The site on this target, a UPF0758 domain-containing protein from Micrococcaceae, mixes acidic and basic side chains with small nonpolar patches across helices and loops. A binder has to cover the nonpolar surface without stranding a charge or facing it with one of the same sign. The binder here is a nanobody of 125 residues, numbered sequentially along its chain and not by an antibody scheme. All structures and binding effects below are inferred by computation, and none has been observed experimentally.

Target sequence: MREHTSIAQMSIGDRPRERLLSVGIRRLRDVEVLAVIIGSGIRSCSSVELAARILHRTSGAAGLAEASLEQLLEVDGVGPALAMRIVAGSELSRRAARRAKG

Starting nanobody: EVQLQASGGGFVQPGGSLRLSCAASGYTLSIFDMGWFRQAPGKEREFVSAIEVDDGSNTYYADSVKGRFTISRDNSKNTVYLQMNSLRAEDTATYYCAPVYTYSGSYYPLFSDYWGQGTQVTVSS

The two are predicted to dock like this:
Amino acid sequence: MREHTSIAQMSIGDRPRERLLSVGIRRLRDVEVLAVIIGSGIRSCSSVELAARILHRTSGAAGLAEASLEQLLEVDGVGPALAMRIVAGSELSRRAARRAKG
Amino acid sequence: EVQLQASGGGFVQPGGSLRLSCAASGYTLSIFDMGWFRQAPGKEREFVSAIEVDDGSNTYYADSVKGRFTISRDNSKNTVYLQMNSLRAEDTATYYCAPVYTYSGSYYPLFSDYWGQGTQVTVSS
């Protein structure tokens, strides 16, 4: 059996980074932004699919900003390293927003 | 789990119109791109239309339905619609809705392990 590849079937997880470089971060959908944060997916799940699972659990980006480590760990495919990265990123953003407002 | 309910199917004569609805319970559709798919007996499921999550201005259509079908969404009702005009016999199929990721004319189902019951559209000559 011959392996096949096509541009449409190459890594879906690479599409958000490609779009980031070509159209800029402000044009990305929330699922794409989170996929970039995730980076690489896992063997059973691309970064885009994993981002969708997370956003589903949190009911969107606003809920993600408030998600606890425990809530993120409940998402299938999310391990401790990814969960900690997400929570830390949300906290850094919260601190930046507070300082910008004074 | 996400529970998607497609409805609005029925029997219609060629040239007629139908409006399909896709609603979810316990799930916010507005955070994802959404797509419509159809499957006729003995054929593979095929893409029909998609609408992006952004302001809803970006829509996509399969060539076979372009100009006849219109996808829209109403986030206040947590619902996506497919308006089907100028129906033809080849539009006969079970129609499904699902969250998708759309990119450069491509689409990928985001929760590929379920499709729901669908709604039957039959265009009889």

Each step makes one or more swaps in the baseline, the best design so far, and is compared with it.

## Step 1: Ile31

The first swap puts glutamate in place of the binder's Ile31, a CDR1 residue that rests against the target's Leu55, Ser59 and Gly60. By the score, the variant is far inferior, and it has no reliable predicted pose. A carboxylate is costly to remove from water, and these neighbours offer no positive charge in return, which may explain the loss.

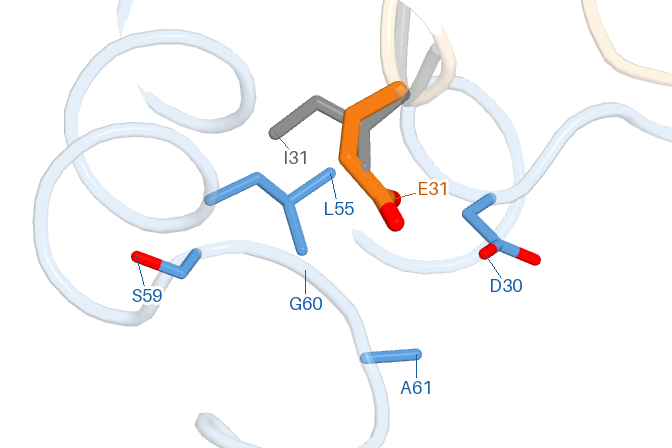
Glutamate in place of Ile31, overlaid on the baseline pose near Leu55, Ser59 and Gly60, with the old side chain gray, the new one orange and target residues blue. Throughout, dashed lines are the polar contacts of just the one model drawn; a bond that most other predictions lack is treated as absent in the text.

## Step 2: Tyr103

Lysine goes in place of Tyr103 in CDR3. The tyrosine lies against the target's Arg15 and Arg19 and hydrogen-bonds to its Glu18. The result is far inferior by the score, with no trustworthy placement on the target. Although lysine could pair with the glutamate, it would bring positive charge toward two arginines, probably a poor exchange for a neutral ring.

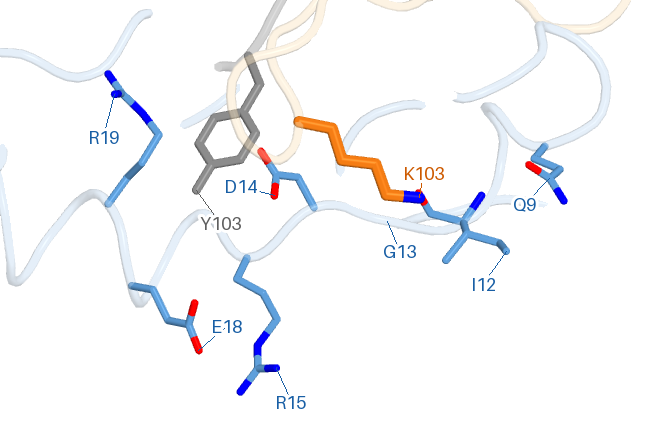
Lysine in place of Tyr103, with target residues including Arg15, Glu18 and Arg19.

## Step 3: Leu110

This step tries methionine in place of CDR3's Leu110, which touches Ala52 on a target helix. The score rates it far inferior, and the model cannot settle on a complex. Both side chains are nonpolar, so the contacts do little to explain so large a drop. Leucine's branched, less flexible shape may matter.

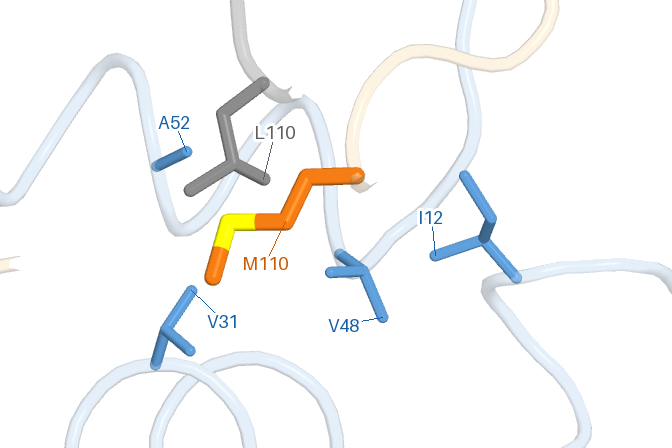
Methionine in place of Leu110, with the target's Ile12, Val31, Val48 and Ala52.

## Step 4: Asp33, Tyr108 and Phe111

Three swaps come together: asparagine in place of Asp33 in CDR1, and in CDR3 phenylalanine in place of Tyr108 and tryptophan in place of Phe111. Asp33 forms a salt bridge with the target's Arg29, Tyr108 meets its Ile12, and Phe111 covers its Ala52 and Arg53.

The combination is far inferior by the score and yields no dependable pose. It removes a charge, removes a hydroxyl and enlarges a ring all at once, so the blame cannot be assigned to any one swap.

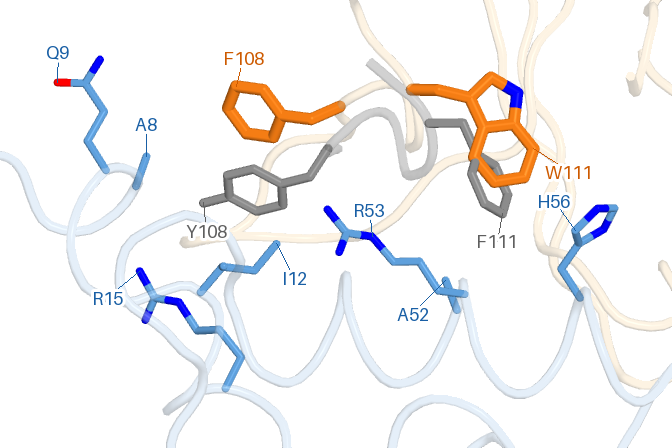
Phenylalanine in place of Tyr108 and tryptophan in place of Phe111, overlaid on the baseline pose near the target's Ile12, Ala52 and Arg53.

## Step 5: Phe32

Leucine is tried in place of Phe32, whose ring reaches from CDR1 to the target's Ala52 and His56. This design proves far inferior by the score, and its position on the target is uncertain. Leucine is still hydrophobic, but it probably cannot cover the helix or meet the histidine as a broad, flat ring does.

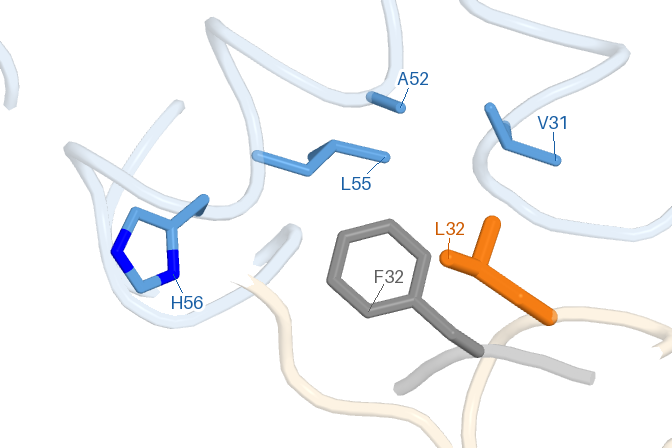
Leucine in place of Phe32, with the target's Val31, Ala52, Leu55 and His56.

## Step 6: Asp33

Glutamate in place of the binder's Asp33 lengthens the acid that pairs with the target's Arg29 by one methylene. By the score it is inferior, and no convincing pose emerges. Since the charge is unchanged, the likely issue is geometry, with the shorter side chain better placing the carboxylate.

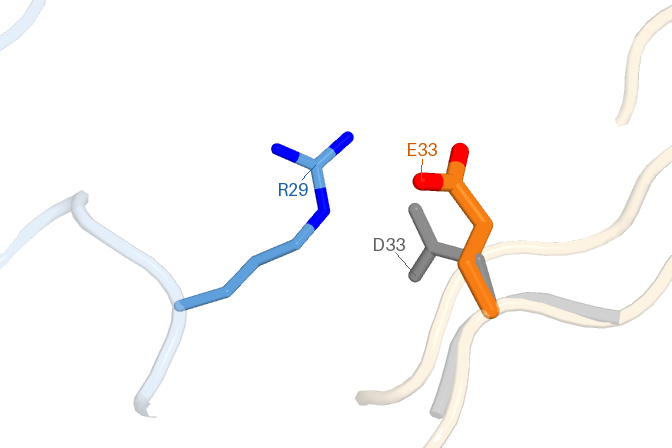
Glutamate in place of Asp33, overlaid on the baseline pose beside the target's Arg29.

## Step 7: Asp33 again

Here isoleucine stands in place of the binder's Asp33, putting a branched hydrocarbon where the salt bridge to the target's Arg29 forms. The variant comes out far inferior by the score, again without a reliable complex. Isoleucine cannot pair with arginine, and its larger penalty compared with glutamate suggests that both charge and length count here.

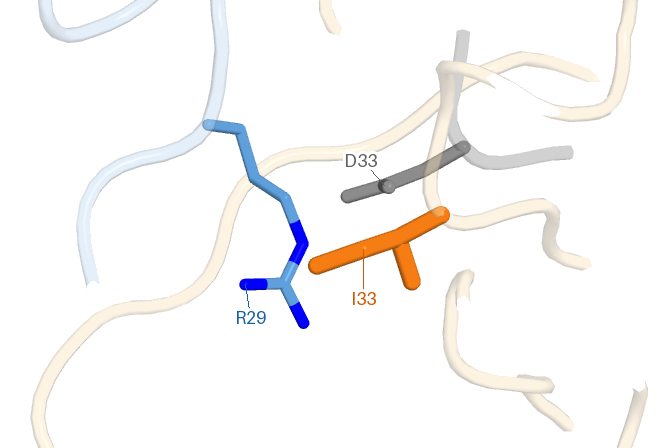
Isoleucine in place of Asp33, with the target's Arg29.

## Step 8: Tyr108

The swap is arginine in place of Tyr108, the CDR3 ring that leans on the target's Ile12. The score marks it far inferior, and the prediction offers no firm binding arrangement. A flexible, charged side chain is plausibly a poor partner for a nonpolar contact, though tyrosine may also help shape the loop.

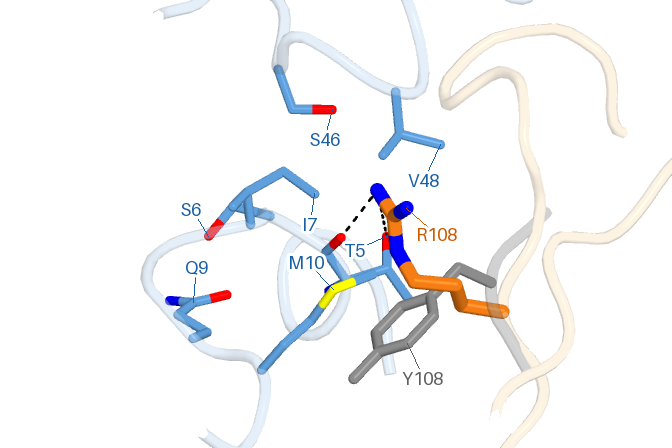
Arginine in place of Tyr108, with target residues including Thr5, Ser6, Met10 and Val48.

## Step 9: Leu110

Threonine in place of the binder's Leu110 presents a shorter, more polar side chain to the target's Ala52. This too is far inferior by the score, with the pose unresolved. Taken with the methionine result, it suggests that the position needs leucine's particular reach and shape as well as its hydrophobicity.

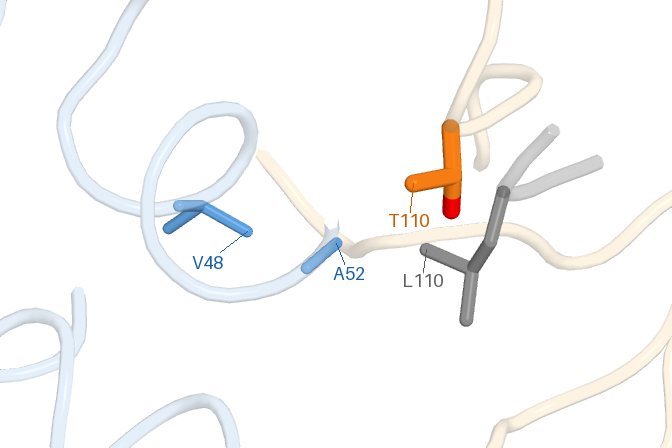
Threonine in place of Leu110, with the target's Val48 and Ala52.

## Step 10: Asp54, Tyr101 and Tyr108

This step combines glutamate in place of Asp54 in CDR2 with leucine in place of Tyr101 and glutamate in place of Tyr108 in CDR3. Asp54 has no lasting target contact. Tyr101 sits among the target's Ile12, Arg15, Glu32 and Val48, hydrogen-bonding to Glu32, while Tyr108 also touches that Ile12.

By the score the trio is inferior, and it cannot be placed with confidence. Losing two rings and a hydrogen bond could account for this, but the effects of the swaps are not separable.

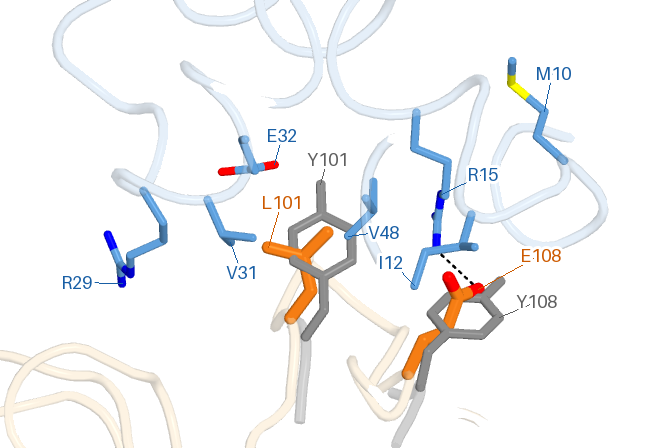
Leucine in place of Tyr101 and glutamate in place of Tyr108, with target residues including Ile12, Arg15, Glu32 and Val48.

## Step 11: Tyr27, Tyr101 and Ser106

Asparagine goes in place of Tyr27 in CDR1, with serine in place of Tyr101 and arginine in place of Ser106 in CDR3. Tyr27 touches the target's His56, Tyr101 makes the packing contacts and Glu32 hydrogen bond just described, and Ser106 has no regular partner. The variant is about level with the baseline by the score, so the starting design stays.

The pose moves, however. The binder's Asn27 hydrogen-bonds to the target's Ser59, Arg106 forms a salt bridge with Asp14, and Ser101 only grazes Val31, Glu32 and Val48. The binder's Phe32 gains the target's Leu55, and Tyr108 reaches Thr5 and the backbone of Ser11. Meanwhile the binder's Glu52 loses its salt bridge to Arg29, and Tyr103 leaves the target's Arg15 and Glu18. Gains and losses seem to cancel, so Tyr101 can be given up in at least this setting.

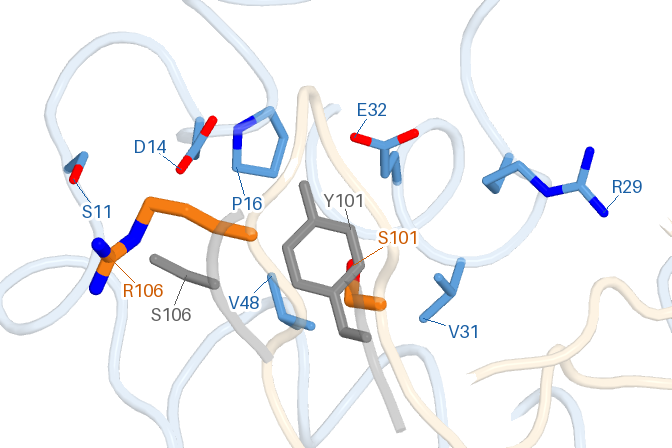
Serine in place of Tyr101 and arginine in place of Ser106, with target residues including Asp14, Val31, Glu32 and Val48.

## Step 12: Glu52

Lysine in place of Glu52 reverses the charge of a CDR2 residue that forms a salt bridge with the target's Arg29. The design is far inferior by the score and lacks a credible pose. Step 11 loses this bridge with no net penalty, so repulsion between lysine and arginine may matter more than the missing pair.

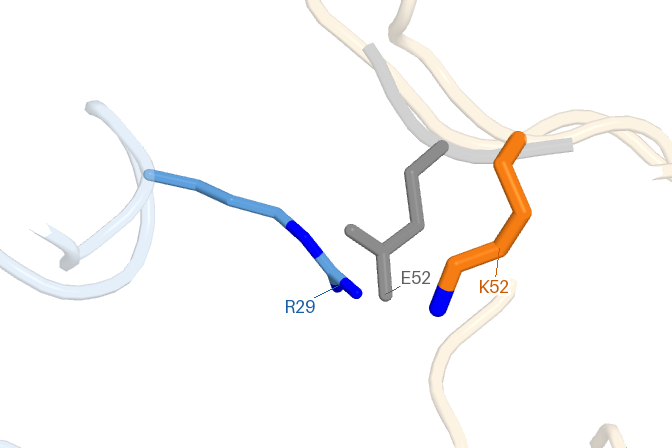
Lysine in place of Glu52, with the target's Arg29.

## Step 13: Tyr101

The only swap is glutamate in place of the binder's Tyr101, which contacts the target's Ile12, Arg15 and Val48 and hydrogen-bonds to its Glu32. The score finds it far inferior, and no well-defined complex is predicted. Neutral serine is tolerated here alongside other swaps, so the particular trouble may be a carboxylate near the target's Glu32 and its nonpolar neighbours.

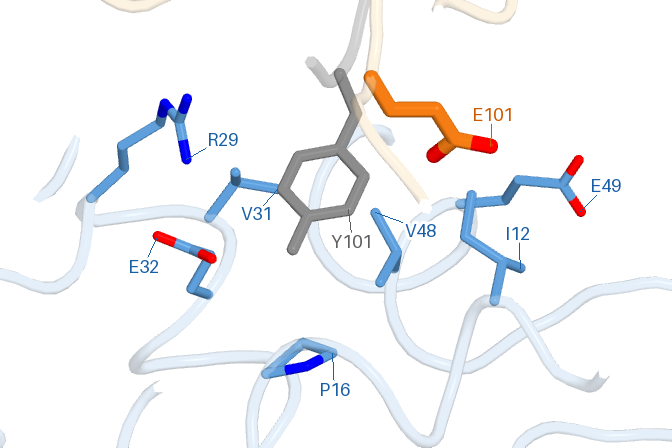
Glutamate in place of Tyr101, overlaid on the baseline pose near the target's Ile12, Val31, Glu32 and Val48.

## Step 14: Asp54, Thr102 and Ser106

Serine goes in place of Asp54 in CDR2, with valine in place of Thr102 and glycine in place of Ser106 in CDR3. Of the old residues only Thr102 holds the target steadily, hydrogen-bonding to Arg29 through both backbone and side chain. The variant is superior by the score, and all three swaps enter the baseline.

The binder's Val102 keeps the backbone bond to Arg29, Ser54 remains without a steady contact, and Gly106 brushes the target's Met1, Arg2 and His4. In the shifted pose, the binder's Phe32 adds the target's Leu55, and Tyr101 trades Arg15 for Met10 and a hydrogen bond to the Asp14 backbone. The binder's Tyr103 gives up Arg15 and Glu18. Glycine's flexibility may let CDR3 settle differently, but no single swap can be credited.

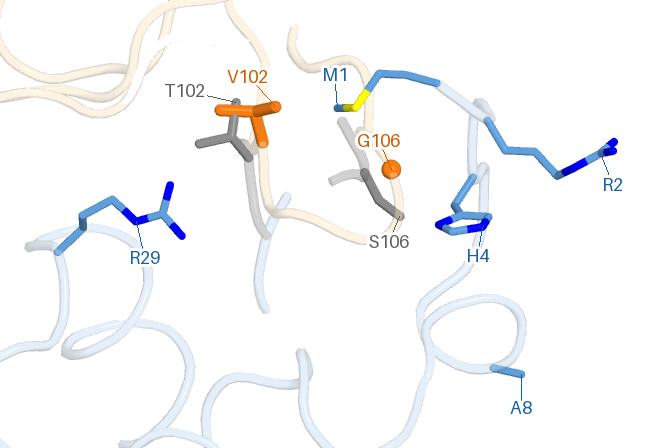
Valine in place of Thr102 and glycine in place of Ser106, with target residues including Met1, Arg2, His4 and Arg29.

## Step 15: Ser112

Lysine is put in place of Ser112, a CDR3 residue with no consistent target contact. By the score this is superior, and it becomes the baseline. Lys112 makes only glancing contact with the target's Glu49, while the binder's Tyr108 gains packing against Met10 and Val48. Attraction to the nearby acid may draw the loop into a closer fit.

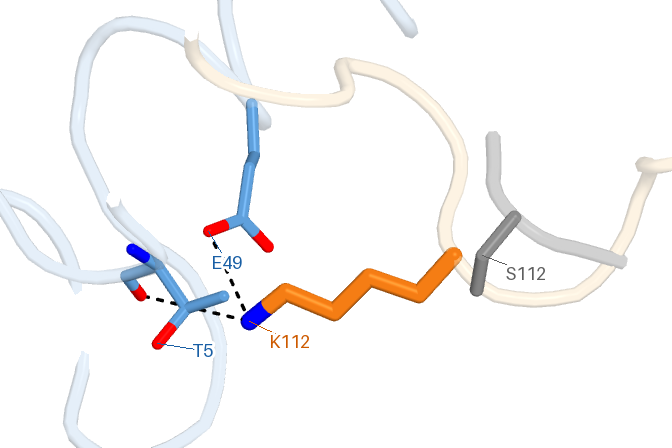
Lysine in place of Ser112, with the target's Thr5 and Glu49.

## Step 16: Gly105

The swap is serine in place of CDR3's Gly105, which skims the target's Arg2, His4 and Asp14. The score rates it superior, and it is kept. Ser105 hydrogen-bonds to the target's Ser11 and Asp14, and the binder's Lys112 now packs against Glu49. A small hydroxyl probably suits this polar spot because it adds hydrogen bonds with little bulk.

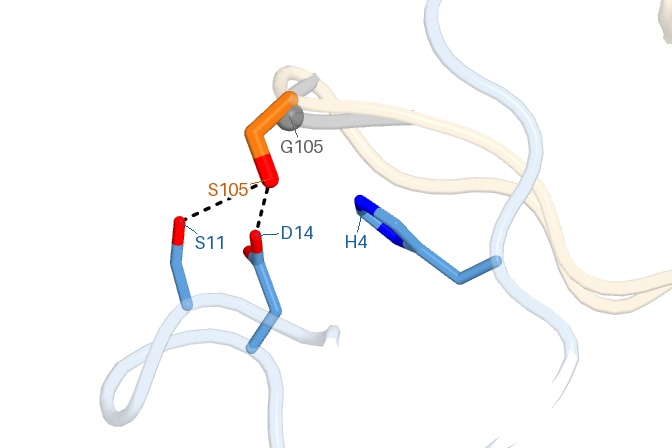
Serine in place of Gly105, with the target's His4, Ser11 and Asp14.

## The resulting design

The design from step 16 is the best overall, far superior to the start by the score and with a confidently predicted interface. It carries Ser54, Val102, Ser105, Gly106 and Lys112.

Final nanobody: EVQLQASGGGFVQPGGSLRLSCAASGYTLSIFDMGWFRQAPGKEREFVSAIEVSDGSNTYYADSVKGRFTISRDNSKNTVYLQMNSLRAEDTATYYCAPVYVYSSGYYPLFKDYWGQGTQVTVSS

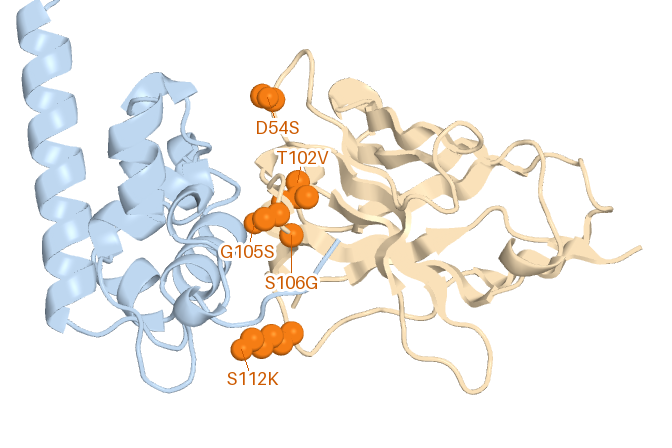
The whole final complex, with the target pale blue, the binder pale orange and side chains that differ from the start as orange spheres.

## What this target wants

The predictions favor acids facing the target's Arg29: aspartate at binder position 33 and glutamate at 52, supported by a backbone hydrogen bond from 102, where a hydroxyl appears dispensable. Along the target's surface from Val48 to Gly60, they favor nonpolar side chains of specific shape, namely the binder's Ile31, Phe32 and Leu110. The binder's Tyr27 and Phe111 also pack there, though neither is tested alone.

In the final model, CDR3 tyrosines supply both packing and hydrogen bonds. Tyr101 bonds to the target's Glu32 and Asp14 backbone, Tyr103 to His4, Tyr107 to the stretch from Arg2 to His4, and Tyr108 to Thr5, Ser46 and Glu49. Beside them, the predictions favor a small hydroxyl at binder position 105 for the target's Ser11 and Asp14, and lysine at 112, which ends in a salt bridge with Glu49.

They disfavor acids at binder positions 31 and 101, positive charge at 52, 103 and 108, and even conservative swaps at 32, 33 and 110, although the last two of those charged positions and all the others are tested only in the starting design. The predicted gains come mainly from designs that change lightly engaged positions while keeping the established rings and charge pairs.